# A minibinder on the helices and tail of a mannose transport protein

The surface this binder covers is a patch of helices, with leucines among charged side chains, and a mixed greasy and acidic loop running off one edge. It belongs to the mannose-specific EIIAB component of a Clostridium phosphotransferase system (PTS), possibly just one domain of it.

Target sequence: MTTNVIIVGHGNYGTGIESSIKLLAGQTEGVEFIDFLEEDTDVTLKDKISKAIANGETAKTLFVCDLLGGTPFKVCVEISYEKENMEVVAGCNIGAILETILLKDTMEIGELADNIVKGTKDTAVRFLKVKPAEAAGNDDLSFEDGI

The starting minibinder, 80 residues long: MKTLEEKEREAEEFKKELMREFLKQGLSREDAEEAIAEQFAKSPYPPREQYKALKIVYLSRGIARSQRKLAERLENGENQ

The two are predicted to dock like this:
Amino acid sequence: MTTNVIIVGHGNYGTGIESSIKLLAGQTEGVEFIDFLEEDTDVTLKDKISKAIANGETAKTLFVCDLLGGTPFKVCVEISYEKENMEVVAGCNIGAILETILLKDTMEIGELADNIVKGTKDTAVRFLKVKPAEAAGNDDLSFEDGI
Amino acid sequence: MKTLEEKEREAEEFKKELMREFLKQGLSREDAEEAIAEQFAKSPYPPREQYKALKIVYLSRGIARSQRKLAERLENGENQ
Repeated sequence: MTTNVIIVGHGNYGTGIESSIKLLAGQTEGVEFIDFLEEDTDVTLKDKISKAIANGETAKTLFVCDLLGGTPFKVCVEISYEKENMEVVAGCNIGAILETILLKDTMEIGELADNIVKGTKDTAVRFLKVKPAEAAGNDDLSFEDGI
Repeated sequence: MKTLEEKEREAEEFKKELMREFLKQGLSREDAEEAIAEQFAKSPYPPREQYKALKIVYLSRGIARSQRKLAERLENGENQ
């Protein structure tokens, strides 16, 4: 069963994510990339999104939006209203989006939505500058505590 | 159509490749094993054509997991 993934956001968010996904994974199926541009309104955006949903409104669909509460998000929430086959997420990073695109047909839509959010939270990190000795534990802490 | 045995063999080969890459990045064997187990729980038999892209995301996610665990140890040590 093929799940739609609709990636939509302000400016060239959609086509920008598309550029990265194609570089990292090549051609994708069941994935659409939509830009909310300066000339767009909520009405024109809704039309773009509705046309991108493969197999109509009964197909499983995950909407991936750039910003919680932005127009793309609000339009996707409106389209998904009371539809158990549709889920909306926002604020996800590129690694979680790529994983989701690759795994989209292996999960139920709610599980897929939970997974992309968890993947984003798990991989949004600040690099930690430590020496290997400080990372190793007991005698490897800082000069006073080993790490 | 691949048999279950063929799918299992391919997945084991992919896990070995991931293990090698994790160890090269400095993960302990235990951390690498846990990351691989978590990843394959989601998709036990990924199709071979996904391996290049999955390797990228799985390595990134496993490294992030290890860094998070390290940060927790350092935070706990700093508070003691």

All structures and binding effects here are model predictions, and experiments might tell a different story.

The binder's third helix runs from target L102, past E99 and D122, to L128 and V130. From the second helix, binder K42 reaches target E99 and N115. Each step makes substitutions in the incumbent, the best binder so far, and is compared with it.

## The third helix and its neighbouring loop

Q: What does A64I/L70K/A71L do to the starting design?

A: It comes out behind in the prediction and is dropped. Binder I64 adds target V125 to alanine's contact with T123, and L71 settles against target L128. However, position 70 leaves target L128 and V130, its lysine only grazing D139. Putting a charge in place of that greasy contact may outweigh the gains.

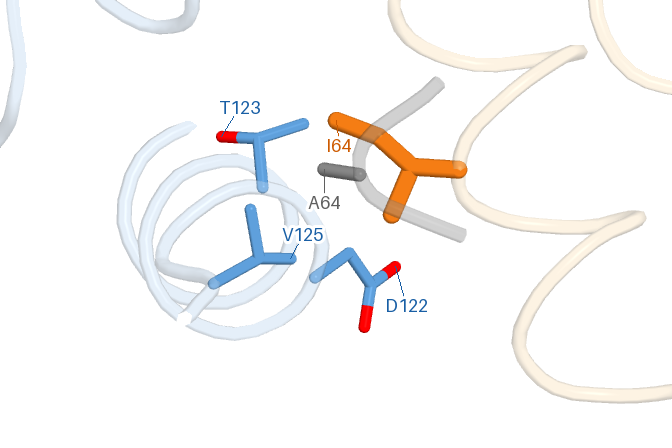
A64I beside target D122, T123 and V125, with the old side chain gray, the new one orange and target residues blue. These views use one predicted model apiece and draw its polar contacts as dashes; the text goes by what most predictions agree on, which may be fewer bonds.

Q: How does K42W/S43Y/L74M compare?

A: The prediction has it about level, so the incumbent stays. Tryptophan gives up binder K42's salt bridge to target E99 and hydrogen bond to N115. Meanwhile Y43 packs against target L103 and T106, which serine only brushed, and position 74 moves from target V130 to L128. New packing may offset the lost polar contacts.

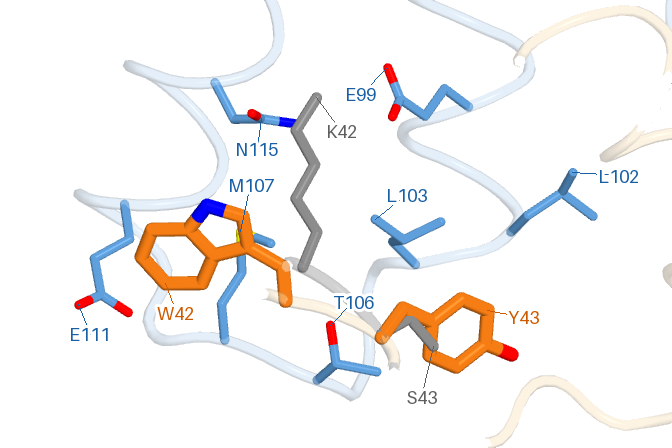
K42W/S43Y with target E99, L103, T106 and N115 among the surrounding residues.

Q: What about L54W/A64H/R73L?

A: This one comes out far behind in the prediction and is discarded. No reliable binding arrangement emerges, so there are no new contacts to read. Binder L54 sat against target L102 and A64 against T123, and larger rings could crowd either spot. R73 had no stable partner.

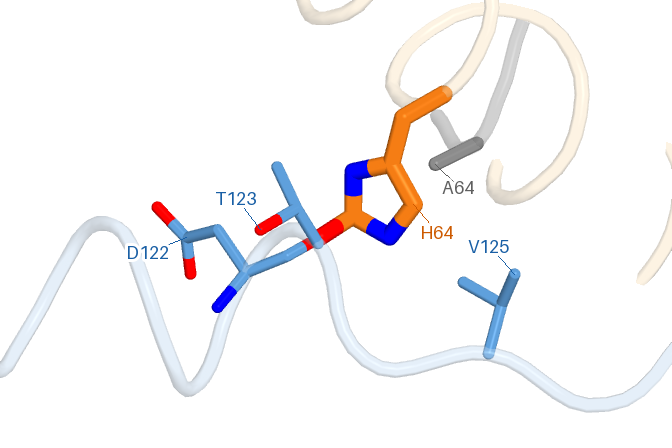
A64H near target D122, T123 and V125.

Q: Does S43Q/Q50L/I56A change the picture?

A: It is roughly a tie in the prediction, and nothing carries forward. Binder L50 still rests on target L102 but cannot make glutamine's hydrogen bond to its backbone. Positions 43 and 56 have little contact before or after. As the binder shifts, its Q67 gains a hydrogen bond to the target L128 backbone and its K42 loses the salt bridge to target E99.

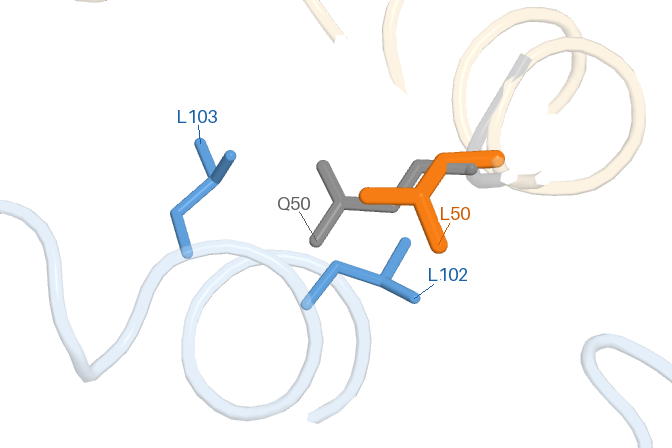
Q50L next to target L102 and L103.

Q: And Y58F/L74A/E78A?

A: Another predicted draw leaves the starting design in place. Binder position 74 lets go of target V130, position 58 still only skims target E99, and 78 has no regular partner. The Q67 hydrogen bond again appears as the K42 salt bridge goes. The leucine at 74 seems dispensable here.

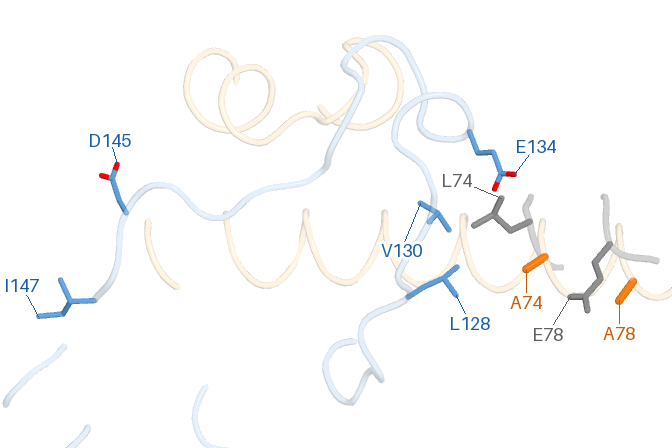
L74A/E78A with nearby target residues including L128 and V130.

## Around target E99, L102 and L103

Q: What happens with S43L/L54F/K69R?

A: It comes out far ahead in the prediction and becomes the incumbent. Binder L43 packs against target L103, and F54 spans L102 and L103 where leucine reached only L102. R69 makes no lasting contact. Binder Q50 loses its backbone hydrogen bond and Q67 gains the one to target L128, but that trade also occurred in the level Q50L step. Better cover for the target's leucine pair is the likelier explanation, though no single substitution can claim it.

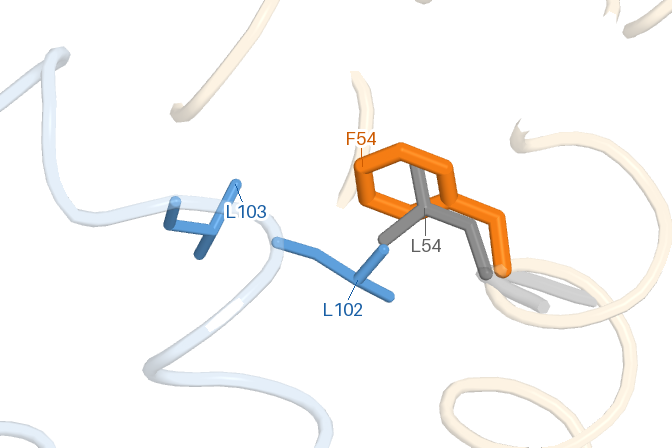
L54F beside target L102 and L103.

Q: Where does F54M/I56F/A71I land?

A: Behind the new incumbent in the prediction, so it is set aside. Binder F56 and I71 pack against target L24 and L128, respectively, but M54 holds only target L102. The binder shifts, and its K42 slips off target L103 and M107. Packing elsewhere apparently fails to make up for contact lost around L103.

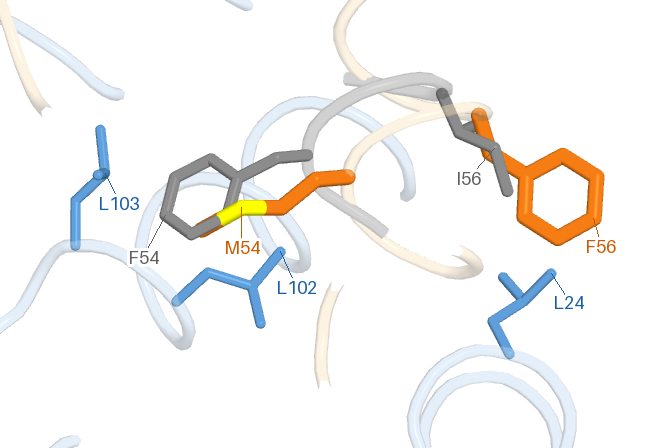
F54M/I56F with target L24, L102 and L103.

Q: How does M1G/E33K/V57Y fare?

A: It comes out well behind in the prediction and is not kept. Binder V57 lay against target L98 and E99, whereas Y57 contacts E99, adding a hydrogen bond, and leaves L98. Binder K42 loses target L103 and M107, and Q50 loses L102. Positions 1 and 33 have no steady contacts, but could still affect the fold or charge, so the blame is unsettled.

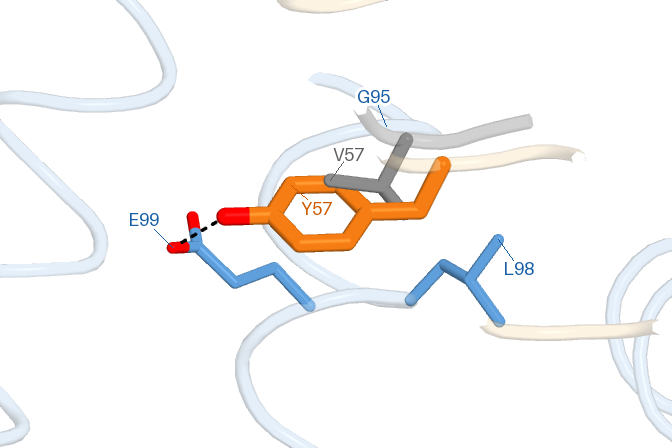
V57Y near target G95, L98 and E99, with the old binder overlaid on the new pose.

Q: What follows from K42P/F54V/R68Q?

A: The prediction puts it far behind, and the incumbent holds. Proline keeps contact with target L103 but has no charged tip for E99 or N115, and it tends to disrupt helices. Binder V54 reaches only target L102. Q68 retains the hydrogen bond to the target D122 backbone without arginine's packing. Several anchors seem to loosen together.

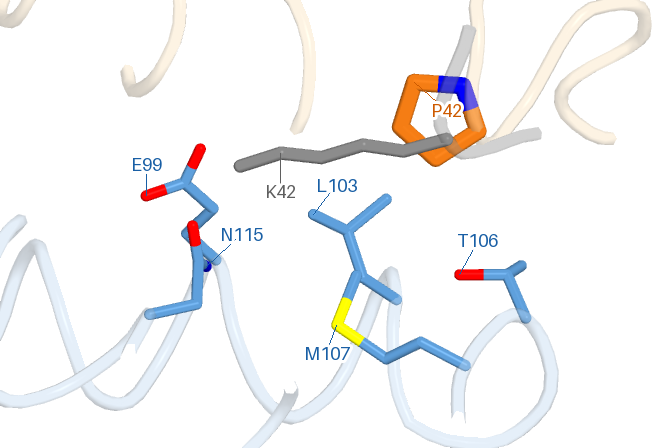
K42P with target E99, L103, T106, M107 and N115.

Q: And L43M/F54R/R68L?

A: This also comes out behind in the prediction and is dropped. Binder R54 hydrogen-bonds to the target L102 backbone, but it loses L103, which M43 only brushes. Binder K42 parts from target L103, M107 and N115. L68 gains packing on target V125 but loses the D122 hydrogen bond. A polar contact looks like poor compensation for uncovering L103.

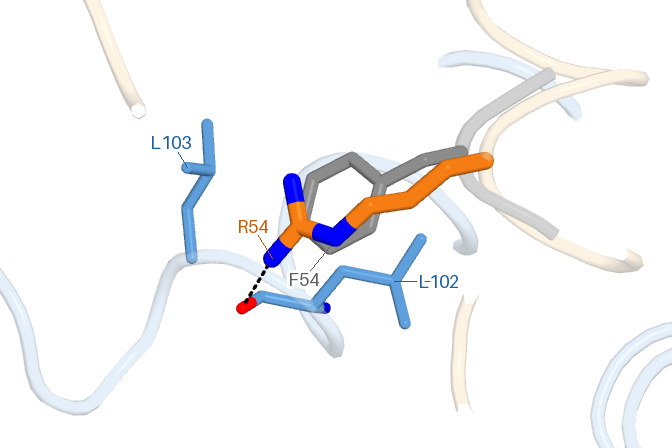
F54R next to target L102 and L103.

## From target G95 to the tail

Q: What does Y58W/L70R/A71G bring?

A: It comes out behind in the prediction, so the incumbent remains. Binder W58 preserves the hydrogen bond that Y58 now makes to target E99. R70 abandons target L128 and V130 for I147, and binder Q67 loses target F127 and L128. As with L70K, a charged replacement leaves the greasy patch, and glycine at 71 may also weaken the helix.

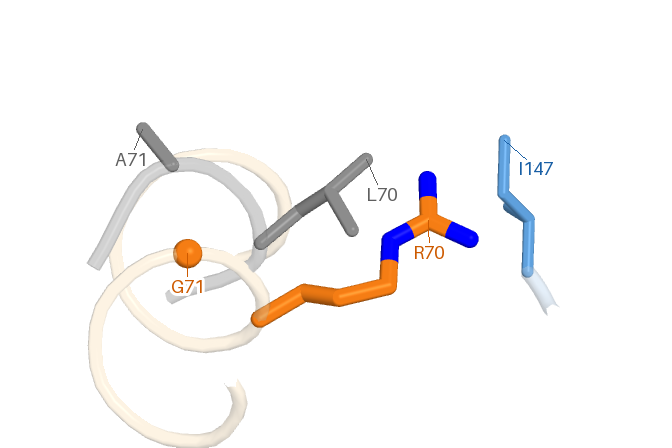
L70R/A71G and target I147, with the old binder overlaid on the new pose.

Q: How does Q39L/Y51Q/V57Y turn out?

A: It comes out ahead in the prediction and takes over as incumbent. Binder Y57 now lies across target G95, A96 and E99, where the small glycine and alanine plausibly leave room for a ring. The binder shifts, its A53 leaving target L102 and its R61 losing the salt bridge to E99. Positions 39 and 51 have no stable contact before or after. Since V57Y also appeared in a step that fell far behind, its value seems to depend on the accompanying substitutions and how the ring sits.

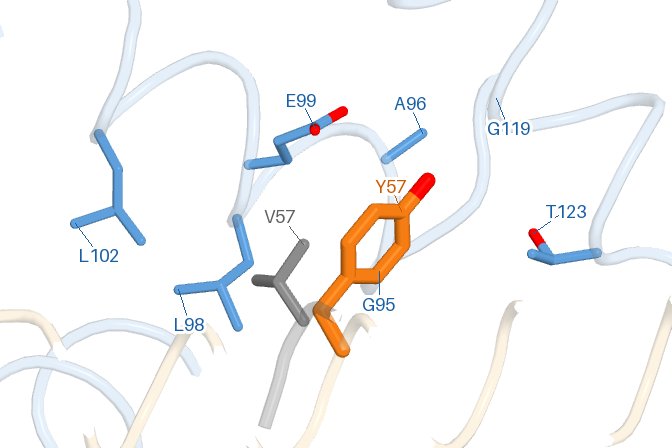
V57Y among target residues including G95, A96, L98 and E99.

Q: What is the effect of R61F/A64L/Q67L?

A: The variant falls far behind in the prediction and is discarded, with no dependable docked structure. It removes the side chains behind binder R61's salt bridge to target D122 and Q67's hydrogen bond to the target L128 backbone. It also enlarges position 64 against target T123. Either lost polar contacts or crowding could be responsible.

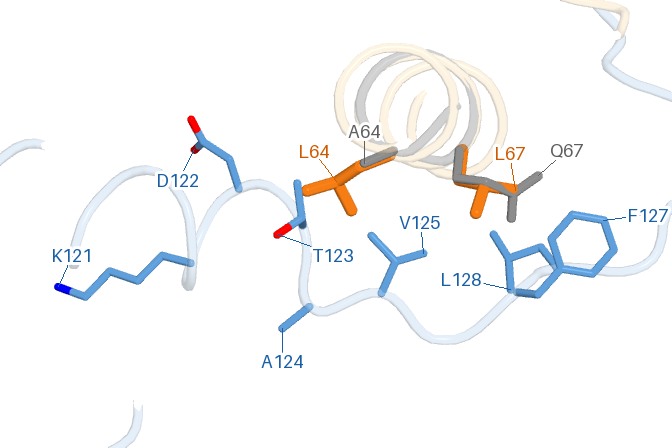
A64L/Q67L near target T123, F127 and L128, with the variant overlaid on the earlier design's pose.

Q: What about K42V/Y57R/Q67S?

A: It comes out far behind in the prediction and is not adopted. Binder R57 looks well connected, keeping tyrosine's packing while adding a salt bridge to target E99 and hydrogen bonds to T123 and the G95 backbone. But V42 loses target E99 and N115, and the short S67 loses F127 and the L128 hydrogen bond. Binder R61 also trades target D122 for E99. Those losses may swamp whatever R57 offers.

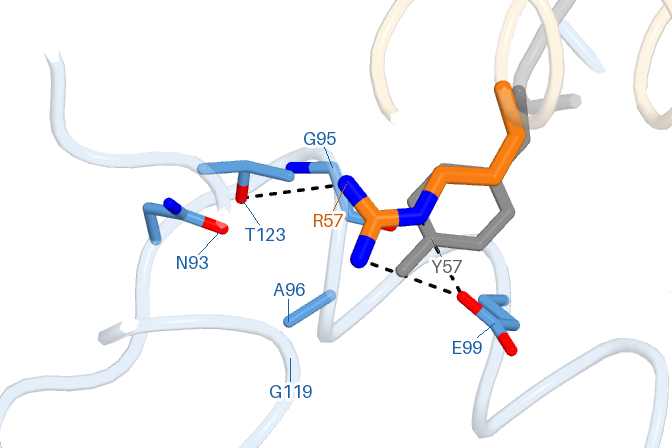
Y57R with target residues including G95, A96, E99 and T123.

Q: How does Q25F/K42Q/I63T compare?

A: The prediction places it far behind, leaving the incumbent unchanged. Binder Q42 hydrogen-bonds to target E99 but lacks lysine's charge and its link to N115. Smaller and more polar than isoleucine, T63 loses the packing on target L141 and F143, and position 25 stops grazing the same pair. Both the weaker pairing with E99 and the released tail could contribute.

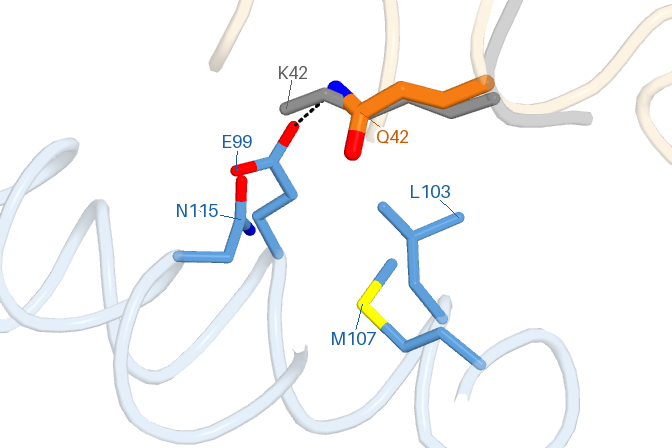
K42Q beside target E99, L103, M107 and N115.

## Target D122 and the leucine pair

Q: Where does F54I/S66R/R68K end up?

A: It comes out behind in the prediction and is left aside. Binder K68 hydrogen-bonds to the backbone of target K121 and D122, and R66 finds target L141. Yet I54 hardly reaches target L102 and misses L103, which makes the lost ring the likeliest cost.

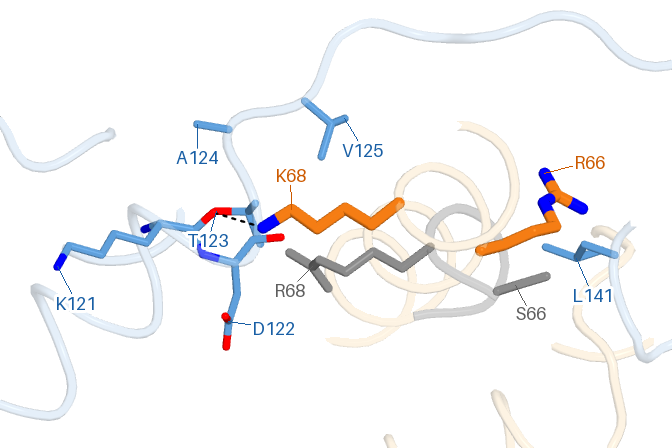
S66R/R68K with target residues including K121, D122, V125 and L141.

Q: What does L43M/F54L/Y57V do?

A: It comes out behind in the prediction, and the incumbent stays. Binder M43 still packs against target L103, while positions 54 and 57 revert to their starting residues. L54 loses target L103, and V57 exchanges target G95 and A96 for L98. The result suggests that the aromatic pair helps, without separating their shares.

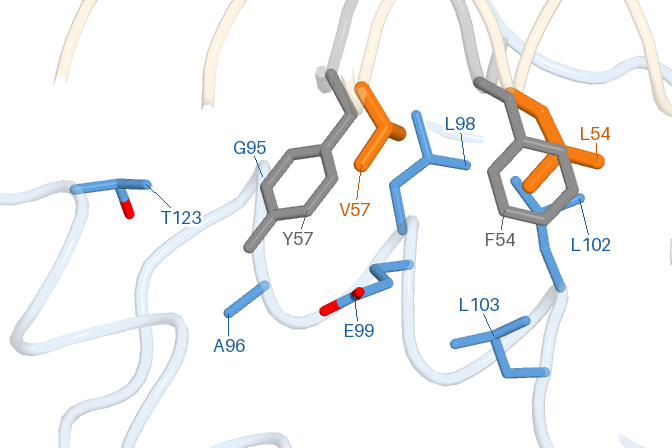
F54L/Y57V among target G95, A96, L98, E99, L102 and L103.

## What this surface wants

The best design carries S43L/L54F/K69R and Q39L/Y51Q/V57Y. It comes out far ahead of the start in the prediction, with a confidently modelled interface.

Its sequence: MKTLEEKEREAEEFKKELMREFLKQGLSREDAEEAIAELFAKLPYPPREQQKAFKIYYLSRGIARSQRRLAERLENGENQ

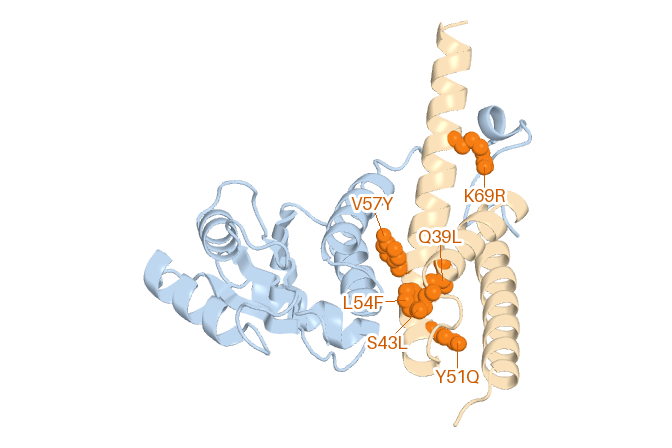
The whole final complex, with the target pale blue, the binder pale orange and side chains that differ from the start as orange spheres.

Because substitutions always came in groups, these preferences are inferences. The predictions favor hydrophobic cover for target L102 and L103, with leucine at binder position 43 and phenylalanine at 54. Every replacement of F54 loses its L103 contact and belongs to a step that falls behind. Tyrosine at 57 is favored when it can lie over target G95 and A96. Toward the tail, binder I63 suits target L141 and F143, and L70 suits target L128 and V130.

Between the greasy patches, the predictions favor long polar side chains. Binder K42 pairs with target E99 and N115, although a tryptophan there was tolerated alongside Y43 and M74. Binder R61 forms a salt bridge with target D122, while R68 and Q67 hydrogen-bond to the backbone of D122 and L128, respectively.

The predictions argue against extra bulk at binder position 64, a positive charge at 70, a shorter side chain at 42, and giving up contact with target L103 to gain contacts elsewhere.